# Nanobody variants against a death-on-curing family toxin

The target was a bacterial death-on-curing family toxin from a type II toxin-antitoxin system.

Target sequence: MTEQKEPAWIKKKLAVAIHHELLERHGGARGLRDEKLLESALARPQNLYAYAKPDLCDMAGAYAAGIIRNHPFADGNKRTGFVVAAVFLDSNGVELTATEEEVVAMTQAFAAGDVEESGYTQWLKDKTRPLAPADTPLPKPHQGSAKKKASPRPRRKR

Starting nanobody, numbered sequentially along the chain: AVQLQASGGGFVQPGGSLRLSCAASGFSVGDNSMGWFRQAPGKEREFVSYIKTGDNSTYYADSVKGRFTISRDNSKNTVYLQMNSLRAEDTATYYCAKLSSVIPPTLISFISYWGQGTQVTVSS

A model of the two together, with the target as the first chain:
């Protein structure tokens, strides 16, 4: 039961794509200010996994804290940091139940230093639940190319 | 287990109307953001509309604004898409989905819960 499966990690390209999507919707200056600061932020959860026994929320908190504190983007570091953490949890079978208002309040408090990383992480733990299984899920659309449509069975006669 | 069942598709002439329904089980539609998506043959699935949990704000793709209305009925645990002034380019398979309250629904690859599709065909 306690054998931890290595989580699906958030890669740099995905973090940048999330940032671009969020700024398209909300405005502000796109772009990396410092690529090395982003790489450092994204390494934090993997380092935690390598040298401690973190749960998924510990690693999600490390993603958010790293991006928010390191400020690797021109704008939107708070929003990007949170959404990267949310995407990490979702990719690993966990959903956030927090409202947008709660997210704004807690993330601003963390960025201002009014809440420490451990408090931010505990808030994530309090606001998550496992994704429920679906009885008949449709295949997720592929990220990137959709060159080939999958045929479930042999073709009809034609 | 989370289940979504979309229904209400059919054949309709241009200018006509249809109402799609998405009955949910295993969760409350009132406590979750819910969305509609569509996929025409040979095209990628695209966002149509969603309704947010909490303040019930609604959002629409530009191609459907003013013609489509998303709503929900919590007593029936059902989400609706009222489609008016239908056009040939609205022809597609329509899917409903349970969405994250915090991940943008345009990040379609991160949507885990889809209904089976219902076909809408708009033809003269």
């Amino acid at each position: 039961m306690t054998e931890q499966k290595e989580p699906a990690w958030i890669k740099k390209k995905l973090a940048v794509a999330i940032h671009h999507e969020l700024l398209e919707r909300h405005g502000g200056a796109r772009g990396l200010r410092d690529e090395k600061l982003l790489e450092s932020a994204l390494a934090r959860p993997q380092n935690l996994y390598a040298y401690a026994k973190p749960d998924l929320c510990d690693m999600a908190g490390a993603y958010a804290a790293g991006i928010i504190r390191n400020h690797p983007f021109a704008d939107g570091n708070k929003r990007t940091g949170f959404v990267v953490a949310a995407v990490f949890l979702d990719s690993n079978g966990v959903e956030l139940t927090a409202t947008e208002e709660e997210v704004v309040a807690m993330t601003q408090a963390f960025a201002a230093g009014d809440v420490e990383e451990s408090g931010y992480t505990q808030w994530l733990k309090d606001k998550t639940r496992p994704l429920a299984p679906a009885d008949t899920p449709l295949p997720k659309p592929h990220q990137g190319s959709a060159k080939k449509k999958a045929s479930p069975r042999p073709r009809r006669k034609r | 287990a989370v289940q979504l069942q979309a229904s209400g598709g059919g054949f309709v002439q241009p200018g006509g109307s249809l109402r799609l329904s998405c009955a949910a089980s295993g969760f409350s539609v009132g406590d979750n953001s819910m969305g509609w998506f569509r996929q025409a043959p040979g095209k990628e699935r695209e966002f149509v509309s969603y309704i947010k949990t909490g303040d019930n704000s609604t959002y629409y793709a530009d191609s459907v604004k003013g013609r489509f209305t998303i709503s929900r009925d919590n007593s029936k645990n059902t989400v609706y898409l009222q489609m008016n002034s239908l056009r040939a380019e609205d022809t597609a398979t329509y899917y409903c989905a349970k969405l994250s309250s915090v991940i943008p629904p345009t990040l379609i690859s991160f949507i885990s819960y889809w209904g089976q599709g219902t076909q809408v065909t708009v033809s003269s």

All structures were computed, and effects on binding were judged from scores of the predicted interfaces rather than measured.

Round 1. The CDR3 substitutions L107K and I111Q together scored far below the starting design, which remained the incumbent. L107 had rested against target E21, while I111 only grazed target K140. The variant could not be placed reliably on the toxin. Trading two hydrophobic side chains for polar ones may have disrupted loop packing, but their effects were not separated.

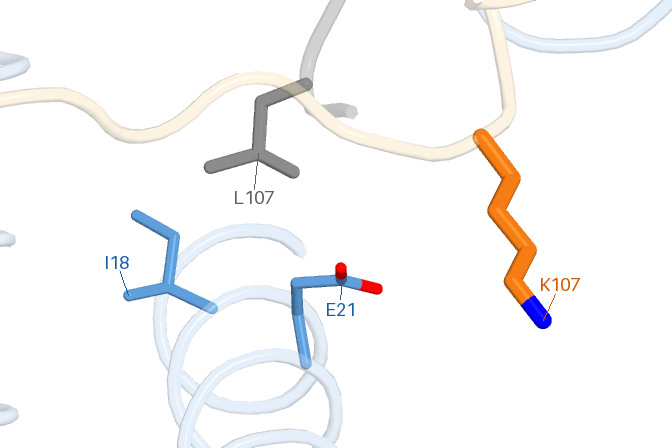
L107K overlaid on the earlier pose near target I18 and E21, with the old side chain gray, the new one orange and target residues blue. Only one of the repeated predictions is pictured each time, with dashes for its possible hydrogen bonds; the text goes by what most predictions agree on, which may be fewer bonds.

Round 2. With V102F and F110L in CDR3, the design scored above the incumbent and replaced it. F102 kept valine's contacts with target F82 and L96 and also reached T99, E100 and V103, while L110 still met target L14 and V87. Binder L107 gained target I18, although binder S101 lost a hydrogen bond to the target A98 backbone. Fuller packing by the ring at 102 is a plausible cause, but neither substitution was tested alone.

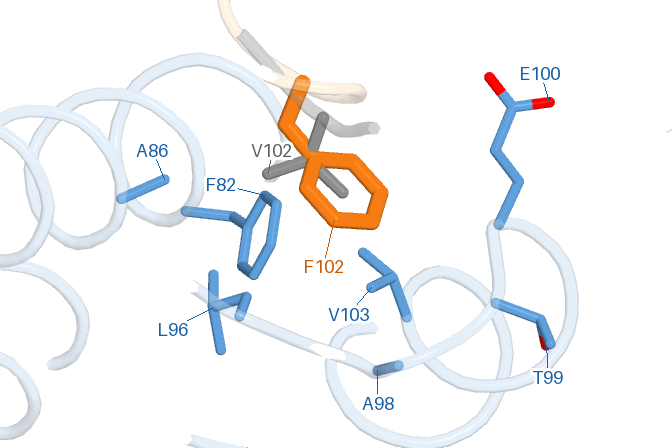
V102F among target F82, L96, T99, E100 and V103.

Round 3. N32F, in CDR1, scored below the incumbent and was dropped. N32 had no stable target contact in the incumbent, whereas phenylalanine lay against target E95. The pose shifted, separating binder A1 from target D135 and binder W114 from target P141. A nonpolar ring was probably a poor partner for this charged patch.

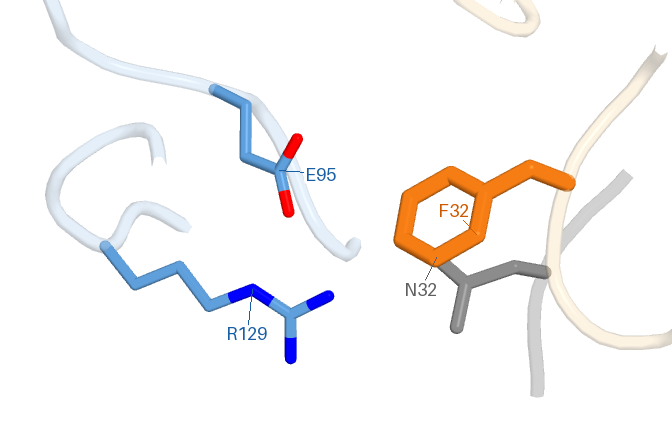
N32F beside target E95 and R129.

Round 4. N32Y, at the same position, scored above the incumbent and was carried forward. Tyrosine also lay against target E95, but added hydrogen bonds to both E95 and R129. These apparently outweighed a shift in pose and the loss of the salt bridge from binder K98 to E95. The comparison with phenylalanine pointed to the hydroxyl as the useful feature.

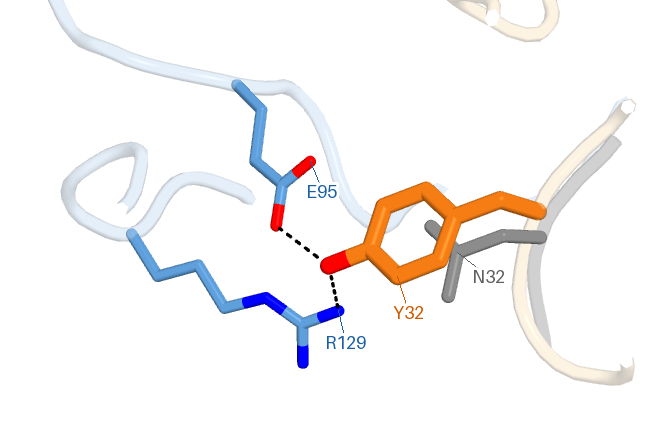
N32Y beside target E95 and R129.

Round 5. Y32I in CDR1 scored far below the incumbent, so tyrosine stayed. Isoleucine only brushed target E95 and R129, presumably because its shorter, nonpolar side chain could replace neither the ring's packing nor the hydrogen bonds. A backbone hydrogen bond between binder V2 and target D135 also disappeared.

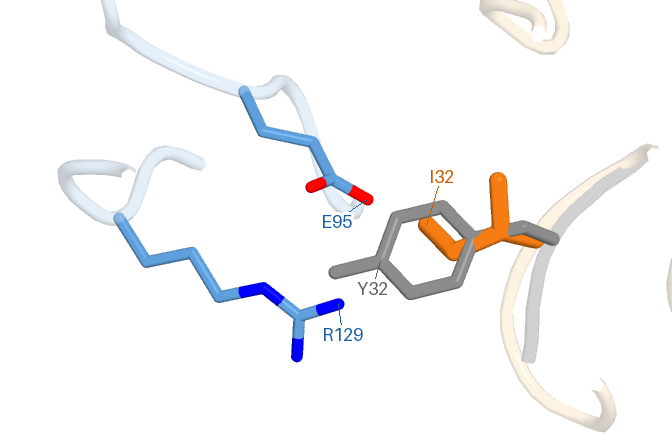
Y32I near target E95 and R129.

Round 6. The CDR3 pair F102N and L107Y scored far below the incumbent and was discarded. F102 had contacted target F82, L96, E100 and V103, and L107 had lain against target I18 and E21. No dependable pose emerged for the variant. A small amide probably suited the largely hydrophobic site poorly, though tyrosine's bulk may also have mattered.

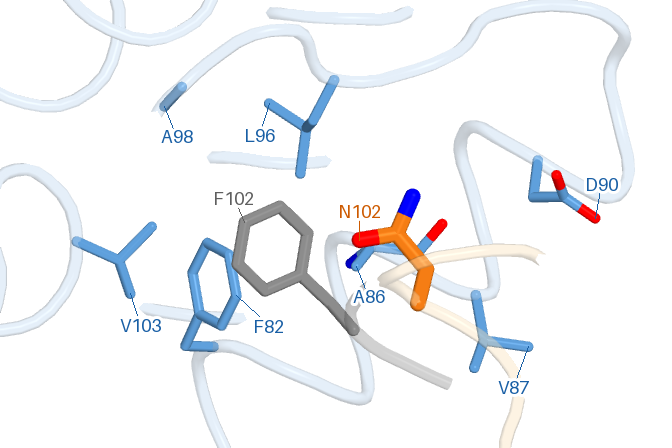
F102N overlaid on the earlier pose near target F82, L96 and V103.

Round 7. Combining I103Y and L107M in CDR3 gave a score far below the incumbent's, and neither was kept. I103 had sat against target V87 and D90, and L107 against target I18 and E21. The variant's placement was uncertain, so crowding of these helical surfaces by tyrosine remained only a possibility.

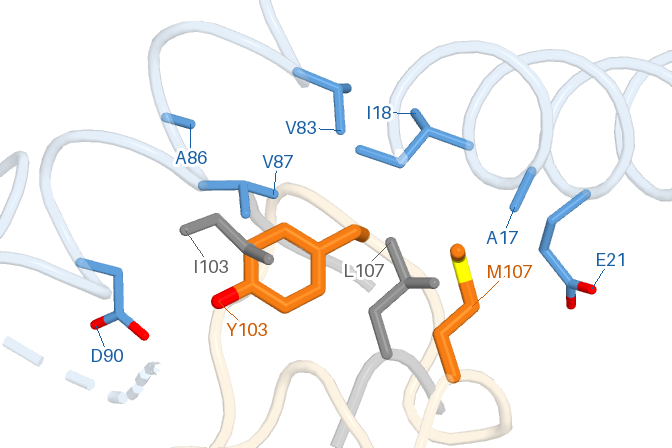
I103Y and L107M with target I18, E21, V87 and D90.

Round 8. P104W in CDR3 scored far below the incumbent and was rejected. Proline had touched target E21, while the tryptophan variant yielded no reliable pose. The large indole may not have fitted, or the loop may have needed proline's backbone constraint.

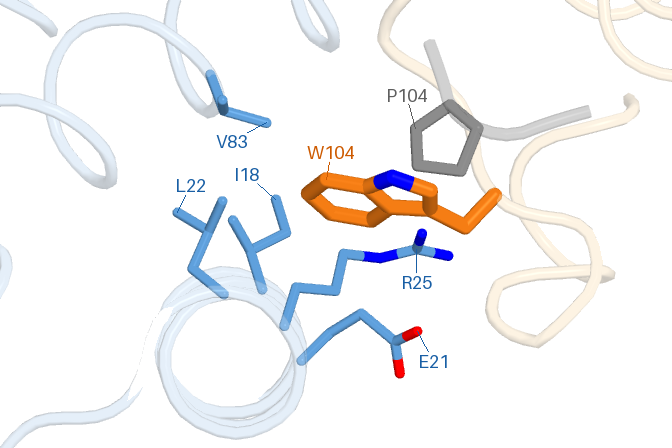
P104W near target I18, E21, L22, R25 and V83.

Round 9. A variant carrying I103V and L110V, both in CDR3, scored far below the incumbent and was set aside. V103 kept target V87 but lost D90, while V110 still reached target L14 and V87. The pose moved, and hydrogen bonds were lost from binder V2 to target P133 and D135, and from binder Y32 to target R129. Shortening both side chains may have changed how the whole nanobody was seated.

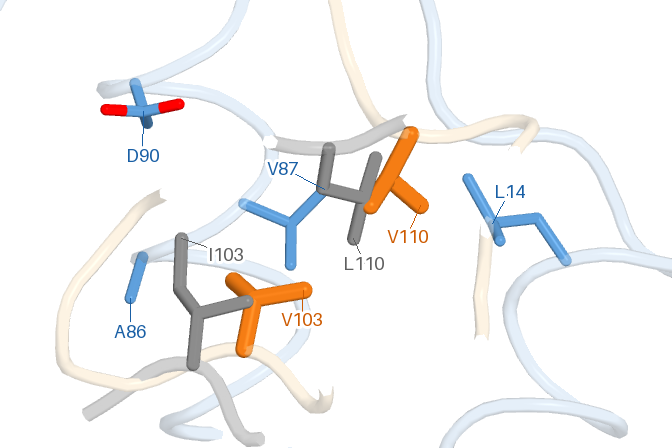
I103V and L110V with target L14, A86, V87 and D90.

Round 10. P104S in CDR3 scored far below the incumbent, and proline was retained. Proline had rested on target E21, but the serine variant could not be positioned with confidence. Since small and large replacements both fared badly, loss of proline's ring and rigidity seemed a likelier explanation than bulk alone.

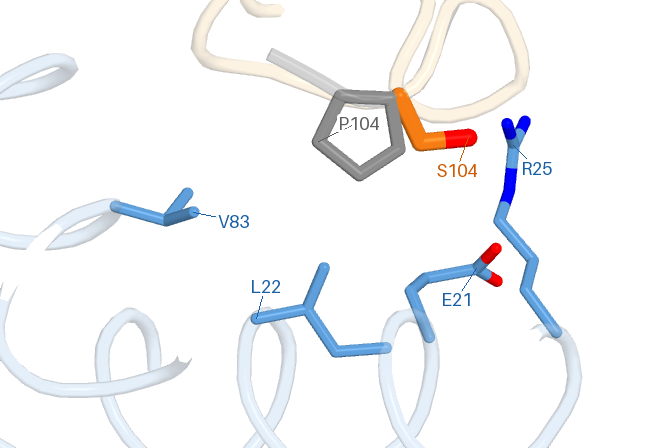
P104S overlaid on the earlier pose near target E21, L22, R25 and V83.

Round 11. The CDR1 substitution Y32R scored below the incumbent and was not adopted. Where tyrosine had hydrogen-bonded to target E95 and R129, arginine formed a salt bridge with E95 but brought its positive charge close to R129. Repulsion may have offset the new attraction. The pose also shifted, and binder V2 lost its backbone hydrogen bond to target P133.

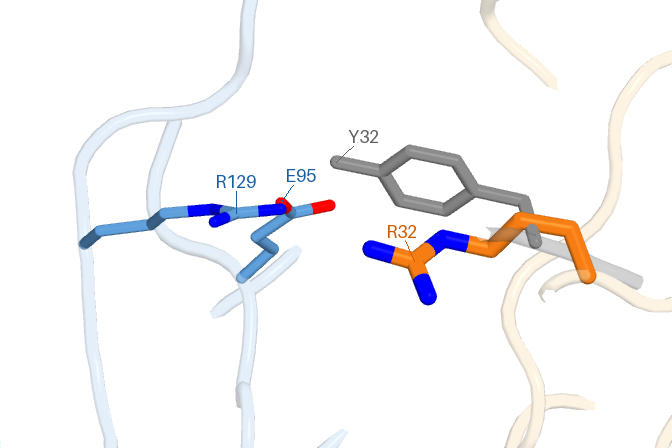
Y32R beside target E95 and R129.

Round 12. S112H, late in CDR3, scored above the incumbent and was retained. Serine had only skimmed target D90, A134 and P137. Histidine hydrogen-bonded to both the side chain and backbone of target D90, and fitted against D90 and L131. Its polar ring probably supplied reach and packing surface that serine lacked.

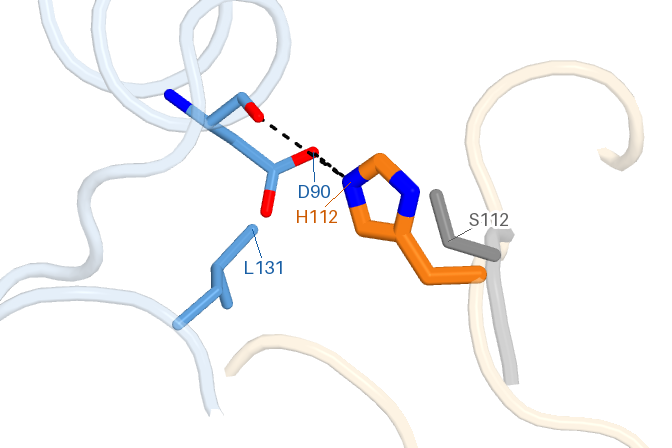
S112H with target D90 and L131.

Round 13. With P105S in CDR3, the design scored far below the incumbent, which stood. Proline had made only marginal contact with target R25, and serine made no consistent contact in a shifted pose. These contacts did not explain so large a drop; proline may instead have maintained the loop's shape.

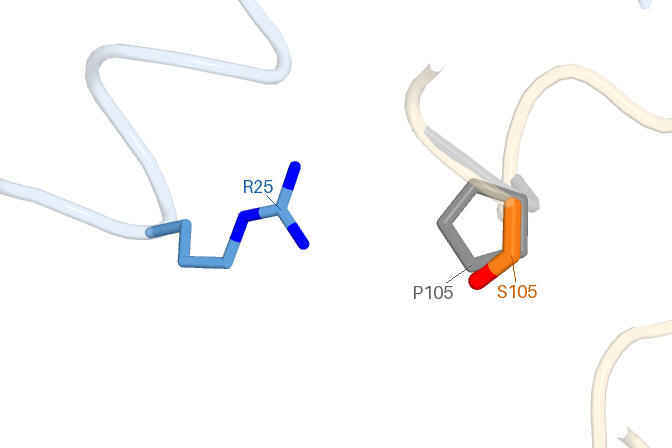
P105S near target R25.

Round 14. K52T in CDR2 and H112M in CDR3 jointly scored far below the incumbent and were discarded. Threonine lost lysine's salt bridge to target E100. Methionine gave up histidine's hydrogen bonds and packing, only grazing target D90 and A134, and the pose moved. Losing the partner of either acidic residue could have contributed.

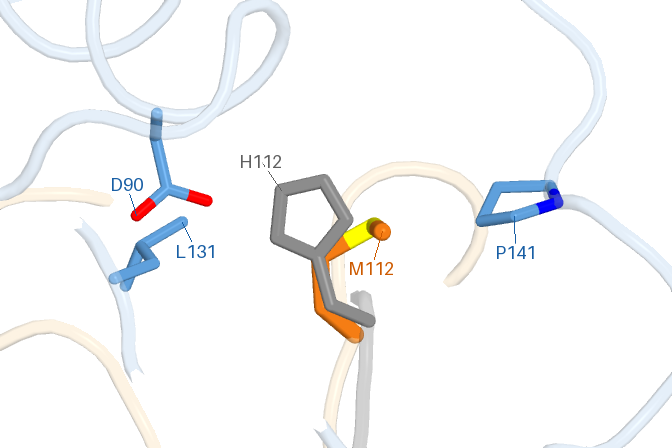
H112M near target D90, L131 and P141.

Round 15. F102D in CDR3 scored far below the incumbent and was rejected. Phenylalanine had nestled among target F82, L96, T99, E100 and V103, whereas the aspartate variant had no trustworthy pose. A short, negatively charged side chain was probably ill suited to a mostly nonpolar site bordered by E100.

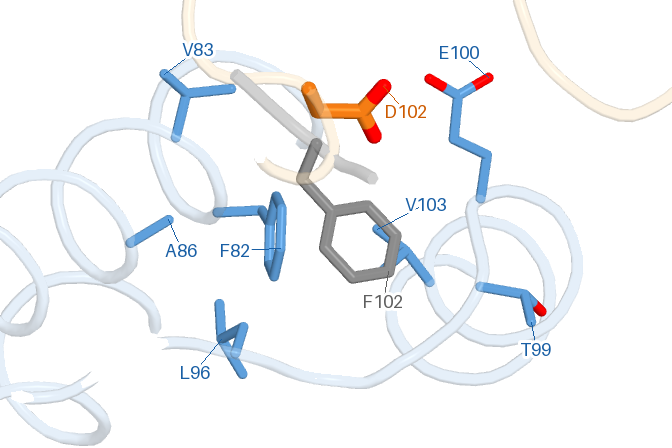
F102D among target F82, L96, T99, E100 and V103.

The best design overall came from round 12. It carried N32Y, V102F, F110L and S112H, scored far above the start and had a confidently predicted interface.

Final sequence: AVQLQASGGGFVQPGGSLRLSCAASGFSVGDYSMGWFRQAPGKEREFVSYIKTGDNSTYYADSVKGRFTISRDNSKNTVYLQMNSLRAEDTATYYCAKLSSFIPPTLISLIHYWGQGTQVTVSS

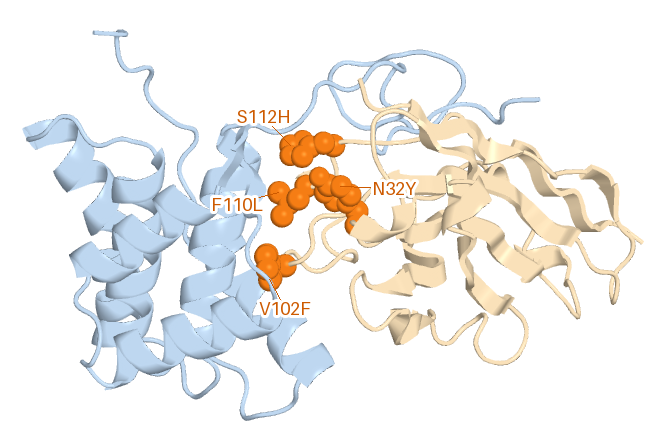
The final complex, with the target pale blue, the binder pale orange and side chains differing from the start shown as orange spheres.

Against this target, the predictions favor a hydrophobic CDR3 core: an aromatic F102 against target F82, L96 and V103, aliphatic I103 and L110 against target V87, and L107 against target I18 and E21. Support for these positions came mostly from contacts and paired substitutions. Proline is preferred at binder positions 104 and 105, probably to hold the loop's shape.

Around that core, the predictions favor well-matched polar groups: binder Y32 bridging target E95 and R129, binder H112 engaging target D90 and, less certainly, binder K52 pairing with target E100. The binder's N-terminus and Y113 add contacts along the target loop from L131 to D135. Changes to avoid are small polar or acidic residues at 102, nonpolar or positively charged residues at 32, replacement of either proline, and shortening 103 and 110 together.